The target is a bacteriocin immunity protein from Enterococcus.

Target sequence: MSDLKWYAGGAERKKEAMKLIESLMAELPNEAHLEPLRKMLVSYHEELMKEQSAIPYILSRFNIEVSKVLLDHGITLSEKPAEQLKELSRLSNIRYGY

Starting nanobody, numbered sequentially along the chain: EVQLVESGGGLVQAGGSLRLFCAASGFTLSIYSAAWLRQAPGKRREWVAYINNNGDTDYADSVRDRFTISRDNAKNTVSLQMNSLKPEDTAIYFCAAGPFDTNPRSRSIDQLKHWGQGTQVTVSS

A model of the two together, with the target as the first chain:
Amino acid sequence: MSDLKWYAGGAERKKEAMKLIESLMAELPNEAHLEPLRKMLVSYHEELMKEQSAIPYILSRFNIEVSKVLLDHGITLSEKPAEQLKELSRLSNIRYGY
Amino acid sequence: EVQLVESGGGLVQAGGSLRLFCAASGFTLSIYSAAWLRQAPGKRREWVAYINNNGDTDYADSVRDRFTISRDNAKNTVSLQMNSLKPEDTAIYFCAAGPFDTNPRSRSIDQLKHWGQGTQVTVSS
């Protein structure tokens, strides 16, 4: 059982996003029709690592692009990768309270 | 800083063996496919072996059954065991990582995101 964490800022969100991408990559089979998704995941992992833009902005773009890649390439994920992708998408939706 | 660093090269007699190592720092090698490429004097760089993030491997015909690529994700490394070395294996060997396509015809060096500086292997007769 993994610990639950509250994300207070970009540094924690970055770490969790990169960890989720790594886990998702481990679950994806190395099949040709999944190559656009794998390339996109690697590109966003590198962008998060470099942090040349704000983390929430990077994650917002990721959410839009991943939906487009799945639709454009007819990708259907099995249960575990689909859950990991949902968790990754939720990171862009964590709001900072007052 | 993002780096791949090769080691293990050197001078060896024909029929001998060497093991090359490639260590990654500053990034997580396990999400990449990894490859060894080589460049012989006067020739273009050619791929030698690759291993995807799931552990599937492929080799150039000239080294199949003599060379073995492996990865150790816990150590963030890739290695190349080279047996039955021939003078024609003399080259600078490069470690590289990227999201390789599974289709051999679309594997391109432009897909390689990270490169080492290379290690010299010289096989004398």

All structures and binding changes described here are computed predictions, not measurements.

Following His114Lys, the binder–target complex shows impaired predicted binding. In the starting design, which serves as the template, His114 in CDR3 hydrogen-bonds to target Glu46. Lysine could in principle pair with that carboxylate, but the variant cannot be placed reliably on the target, suggesting that a complementary charge alone does not replace the histidine.

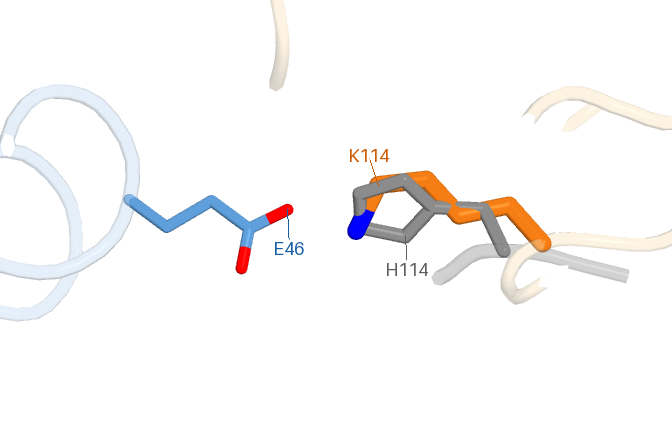
His114Lys beside target Glu46, with the old side chain in gray, the new one in orange and the target residue in blue. These views use one predicted model apiece and draw its polar contacts as dashes; the text follows the consensus of the predictions, so the two can differ.

The Ser33Asp variant's modelled grip on the target is tighter than before. Ser33 in CDR1 has no lasting target contact, and the aspartate only grazes target Asn30. The clearer change is in CDR3, where Thr102 gains packing against target Ala32 and a hydrogen bond to target Arg38, so the benefit may be indirect. This variant becomes the template.

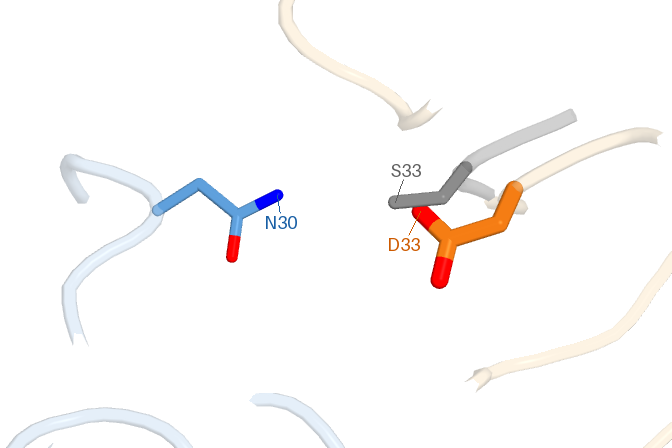
Ser33Asp with target Asn30.

With Phe100Trp, the binder is expected to bind less avidly. Phe100 in CDR3 lightly brushes target Glu35 and Lys39, whereas the tryptophan variant has no well-defined binding mode. The larger ring may be hard to accommodate in this loop, and phenylalanine is retained.

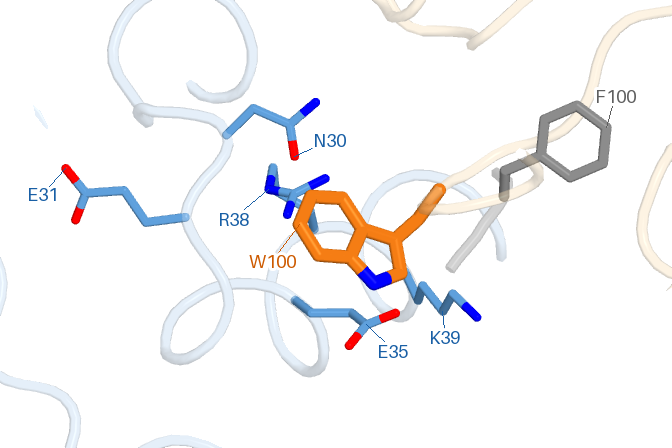
Phe100Trp overlaid on the template's pose, with target Asn30, Glu31, Glu35, Arg38 and Lys39.

Predicted binding after Gly26Glu/Asn54Asp deteriorates sharply. In the template, Gly26 in CDR1 just reaches target Met49, and Asn54 in CDR2 rests against target Asn30. The variant adds two negative charges, removes a flexible glycine and yields no dependable pose. Neither mutation can be singled out, and both are discarded.

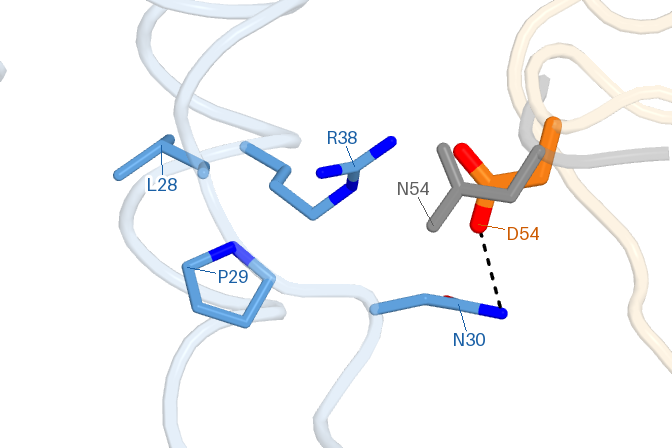
Asn54Asp with target Leu28, Pro29, Asn30 and Arg38.

Following His114Thr, the complex shows severely impaired binding in the prediction. Binder His114 makes only marginal contact with target Glu46 in this template, yet its replacement leaves the binder's position uncertain. Threonine may be too short to reach the glutamate, although so light a contact does not explain the size of the loss. Histidine stays.

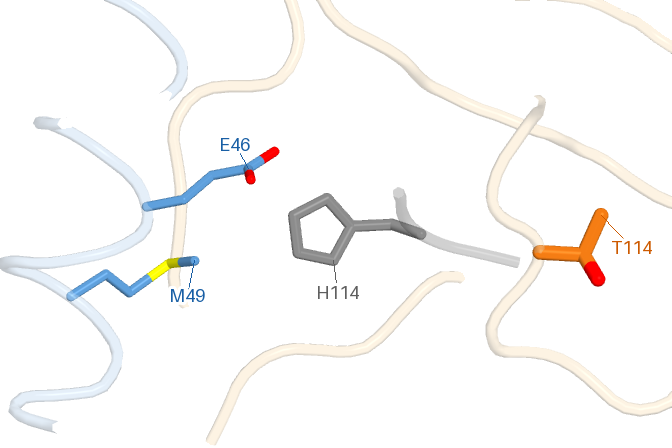
His114Thr overlaid on the template's pose, with target Glu46 and Met49.

The Asn52Tyr variant's predicted grip is looser than the template's. Either side chain at this CDR2 position lies against target Asn30. Elsewhere, binder Lys113 gains a salt bridge to target Glu46, but Pro99 loses its packing against target Val42 and Thr102 its hydrogen bond to target Arg38. The bulky ring may shift how CDR3 sits, and it is not kept.

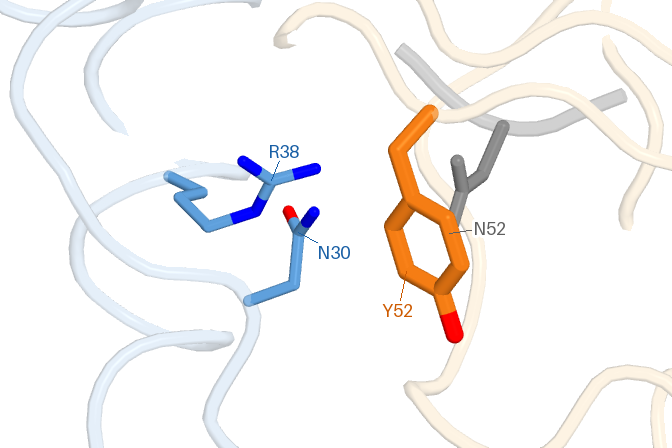
Asn52Tyr with target Asn30 and Arg38.

With Phe100Trp/Thr102Pro, the binder is predicted to bind far less avidly. Proline removes the hydroxyl and backbone NH of Thr102, a CDR3 residue that touches target Ala32 and hydrogen-bonds to target Arg38. No reliable complex emerges. Because Phe100Trp is already unfavorable alone, the loss cannot be assigned simply to proline. The template is unchanged.

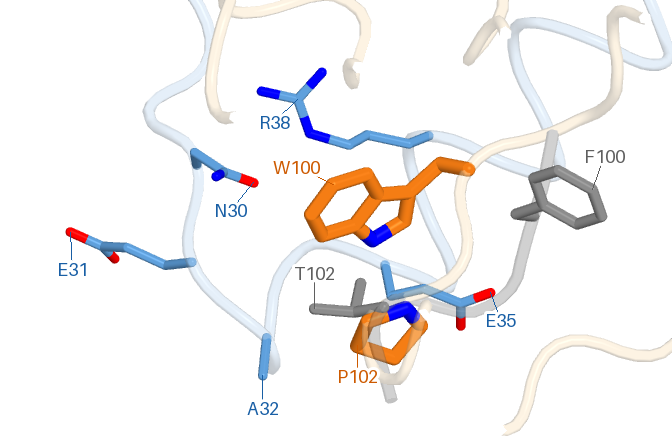
Phe100Trp/Thr102Pro with target Asn30, Glu31, Ala32, Glu35 and Arg38.

Computed binding after Phe100His deteriorates markedly. The smaller, more polar ring leaves the binder without a settled orientation and is rejected. The glancing contacts of Phe100 with target Glu35 and Lys39 do not account for this. Since tryptophan also fares poorly, phenylalanine may help to shape CDR3 itself.

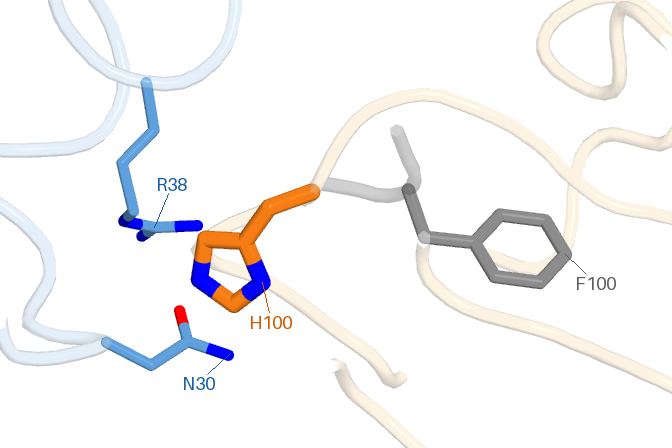
Phe100His overlaid on the template's pose, with target Asn30 and Arg38.

Following Asn52Leu/Thr102Leu, the modelled complex shows impaired binding. Leucines replace two small polar binder residues, Asn52 against target Asn30 and Thr102 against target Ala32 and Arg38. Hydrocarbon side chains plausibly suit this largely polar patch less well, but the pose is uncertain and the two effects cannot be separated. Neither mutation is carried forward.

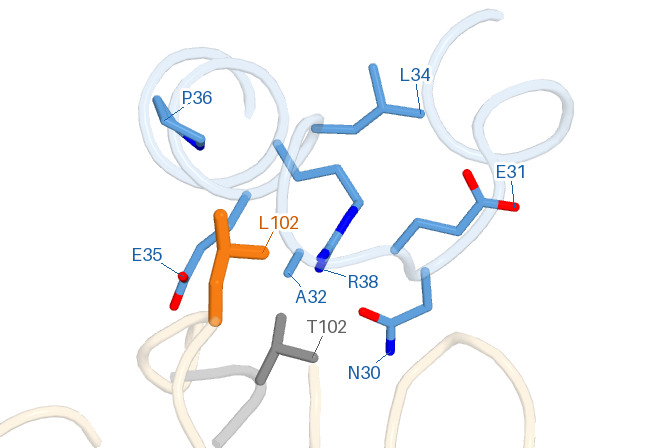
Thr102Leu overlaid on the template's pose, with target Asn30, Glu31, Ala32, Leu34, Glu35, Pro36 and Arg38.

The Pro99Gly variant's computed grip is much looser than before. Pro99 in CDR3 sits against target Val42, on the face of a helix. Glycine removes that nonpolar surface and frees the backbone, either of which could explain why no convincing pose is found. The template keeps its proline.

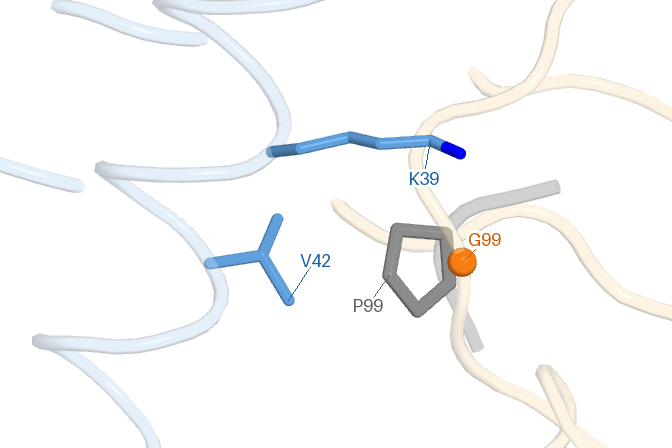
Pro99Gly overlaid on the template's pose, with target Lys39 and Val42.

With Gly26Trp/His114Tyr, the binder is expected to bind much less avidly. Larger aromatic groups enter two positions that only skim the target, at its Met49 and Glu46 respectively. The variant cannot be positioned with confidence and is dropped. The result agrees with the other losses on replacing His114, although the tryptophan may also contribute.

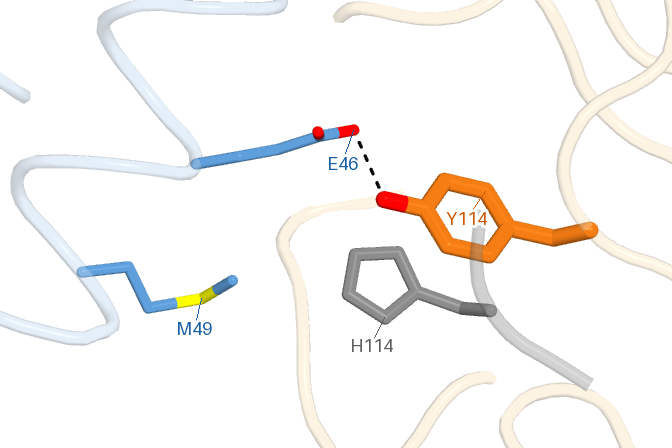
His114Tyr with target Glu46 and Met49.

Predicted binding after Pro99Val improves. Valine preserves the contact with target Val42 and adds packing against target Lys39, one helical turn away. Together with the glycine result, this suggests that position 99 benefits from a compact nonpolar side chain that covers more of the helix. The template now carries Ser33Asp/Pro99Val.

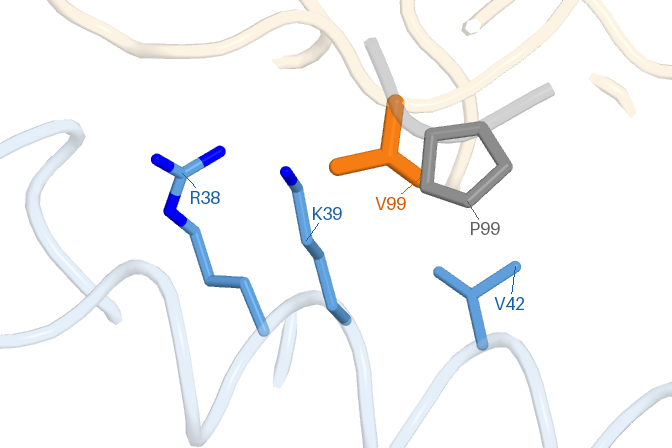
Pro99Val with target Arg38, Lys39 and Val42.

Following Ile31Leu, the complex shows greatly impaired predicted binding. Ile31 in CDR1 nestles among target Glu22, Met25, Val42 and His45, and leucine keeps all but Val42. Binder Val2 also loses contact with target Met49, and Asp101 its salt bridge to target Lys39. New packing of Thr102 against target Asn30 and a salt bridge from Lys113 to target Glu46 do not compensate. Isoleucine's β-branched shape appears to matter, and it is retained.

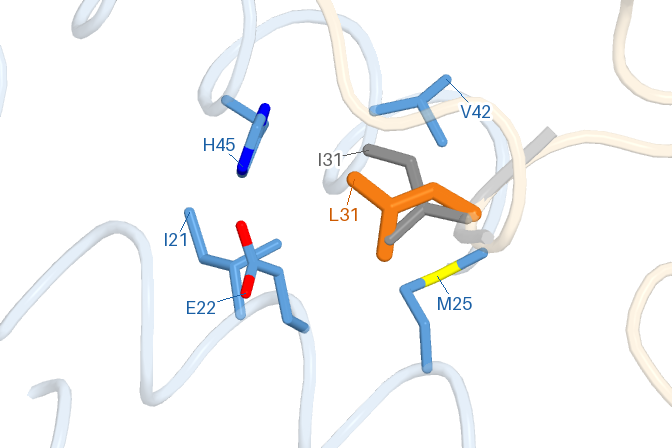
Ile31Leu with target Ile21, Glu22, Met25, Val42 and His45.

The Asn53Leu variant's grip is predicted to be looser. Asn53 in CDR2 hydrogen-bonds to the backbone of target Met25, whereas leucine, though similar in size, can only lean against that residue. The directed polar bond seems more valuable here than nonpolar contact, and asparagine stays.

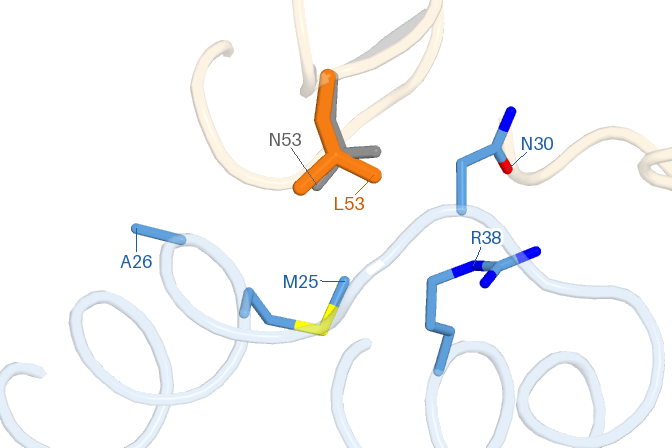
Asn53Leu with target Met25, Ala26, Asn30 and Arg38.

With Asp33Pro/Val99Pro, the binder is modelled as binding far less avidly, and its placement is unresolved. The reversion gives up the valine that covers target Lys39 and Val42. Binder Asp33 has no persistent target contact in this template, but proline there could distort the end of CDR1. Its share of the loss is not isolated, and both mutations are rejected.

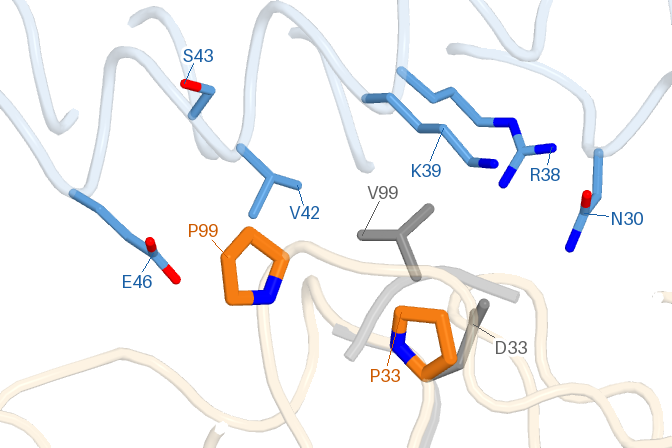
Asp33Pro/Val99Pro overlaid on the template's pose, with target Asn30, Arg38, Lys39, Val42, Ser43 and Glu46.

Computed binding after Asp101Ala/Leu112Val, both in CDR3, improves. Asp101 forms a salt bridge with target Lys39 but lies close to the like charge of target Glu35, while alanine has neither interaction and merely grazes Glu35. Position 112 makes no stable target contact before or after. Binder Asn52 gains packing against target Asn30, and Asn53 and Asn54 gain hydrogen bonds to it. Meanwhile, binder Val2 and Phe27 lose their packing against target Met49, and Thr28 its hydrogen bond to target Glu22. Relief of repulsion may let the binder reseat, but neither mutation is tested alone. Both enter the template.

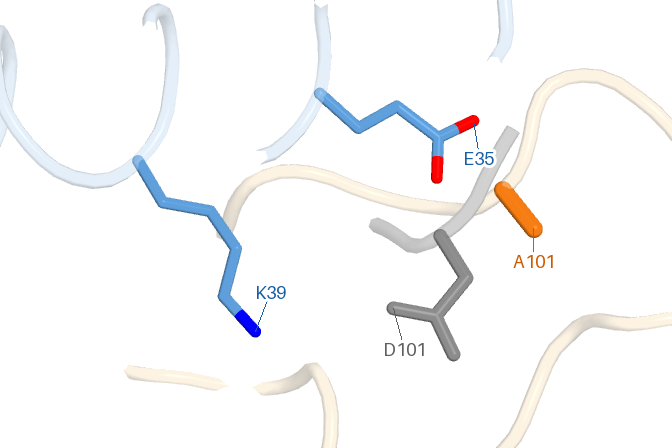
Asp101Ala with target Glu35 and Lys39.

Following Asp33Phe, the modelled complex shows strongly impaired binding. In the current template, Asp33 forms a salt bridge with target Arg38, whereas phenylalanine finds no consistent partner. Binder Phe100 gains packing against target Lys39, but the hydrogen bonds from the Thr102 backbone to target Glu35 and from His114 to target Glu46 disappear. The charge pair probably helps to align the wider interface, and aspartate is kept.

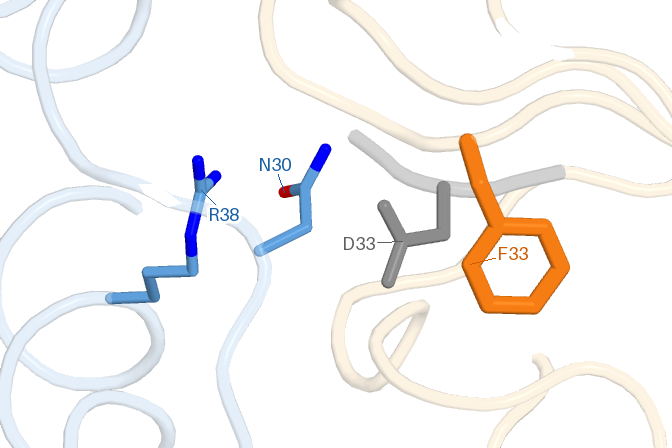
Asp33Phe with target Asn30 and Arg38.

The Thr102Pro/Gln111Asp variant's predicted grip is about as tight as before. Thr102 hydrogen-bonds to the backbone of target Asn30 and, through its own backbone, to target Glu35. Proline instead lies against target Asn30, Glu31 and Ala32. Also in CDR3, Asp111 forms a salt bridge with target Lys39 where glutamine has no regular contact, while binder Asn54 loses its hydrogen bond to target Asn30. Gains and losses may cancel, and the template stands.

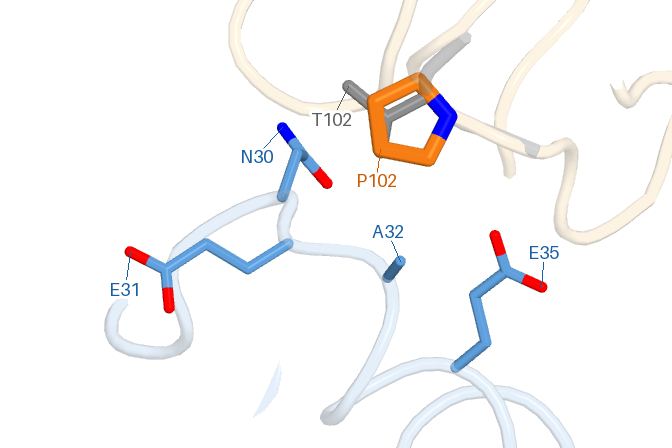
Thr102Pro with target Asn30, Glu31, Ala32 and Glu35.

The best design carries Ser33Asp/Pro99Val/Asp101Ala/Leu112Val. Its interface is modelled with confidence, and its predicted binding is far better than that of the starting nanobody.

Final sequence: EVQLVESGGGLVQAGGSLRLFCAASGFTLSIYDAAWLRQAPGKRREWVAYINNNGDTDYADSVRDRFTISRDNAKNTVSLQMNSLKPEDTAIYFCAAGVFATNPRSRSIDQVKHWGQGTQVTVSS

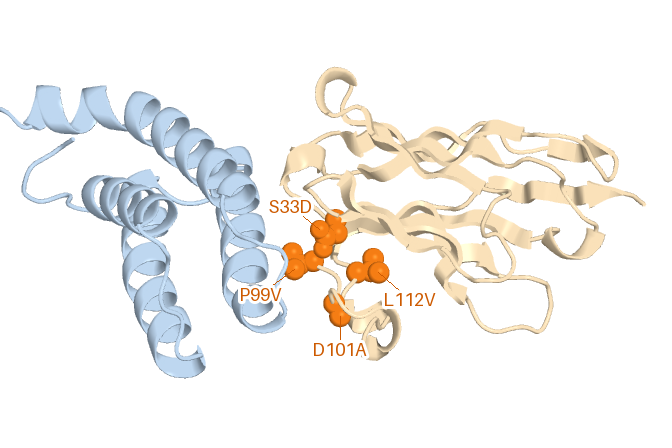
The whole final complex, with the target in pale blue, the binder in pale orange and the side chains that differ from the start as orange spheres.

Against this target, the predictions favor compact, β-branched nonpolar side chains on the helical surface around its Val42. Binder Ile31 fits among target Glu22, Met25, Val42 and His45, while Val99 covers target Arg38, Lys39 and Val42. Binder Tyr32, which is not varied, also touches Val42 and joins His114 in hydrogen-bonding to target Glu46.

Beside this patch, they favor small polar groups: an aspartate at binder position 33 to pair with target Arg38, and asparagines at 52 to 54 to engage target Asn30 and the Met25 backbone. Threonine at 102 bonds to target Asn30 and Glu35, although proline is comparable there when accompanied by Gln111Asp. A small neutral residue at 101 appears preferable to an acid near target Glu35, with the caveat that it is tested only alongside Leu112Val. The predictions disfavor leucine at binder position 31 or 53, glycine at 99, an aromatic ring at 33 or 52, and every tested replacement of His114 or Phe100, even though the latter makes little direct contact with the target.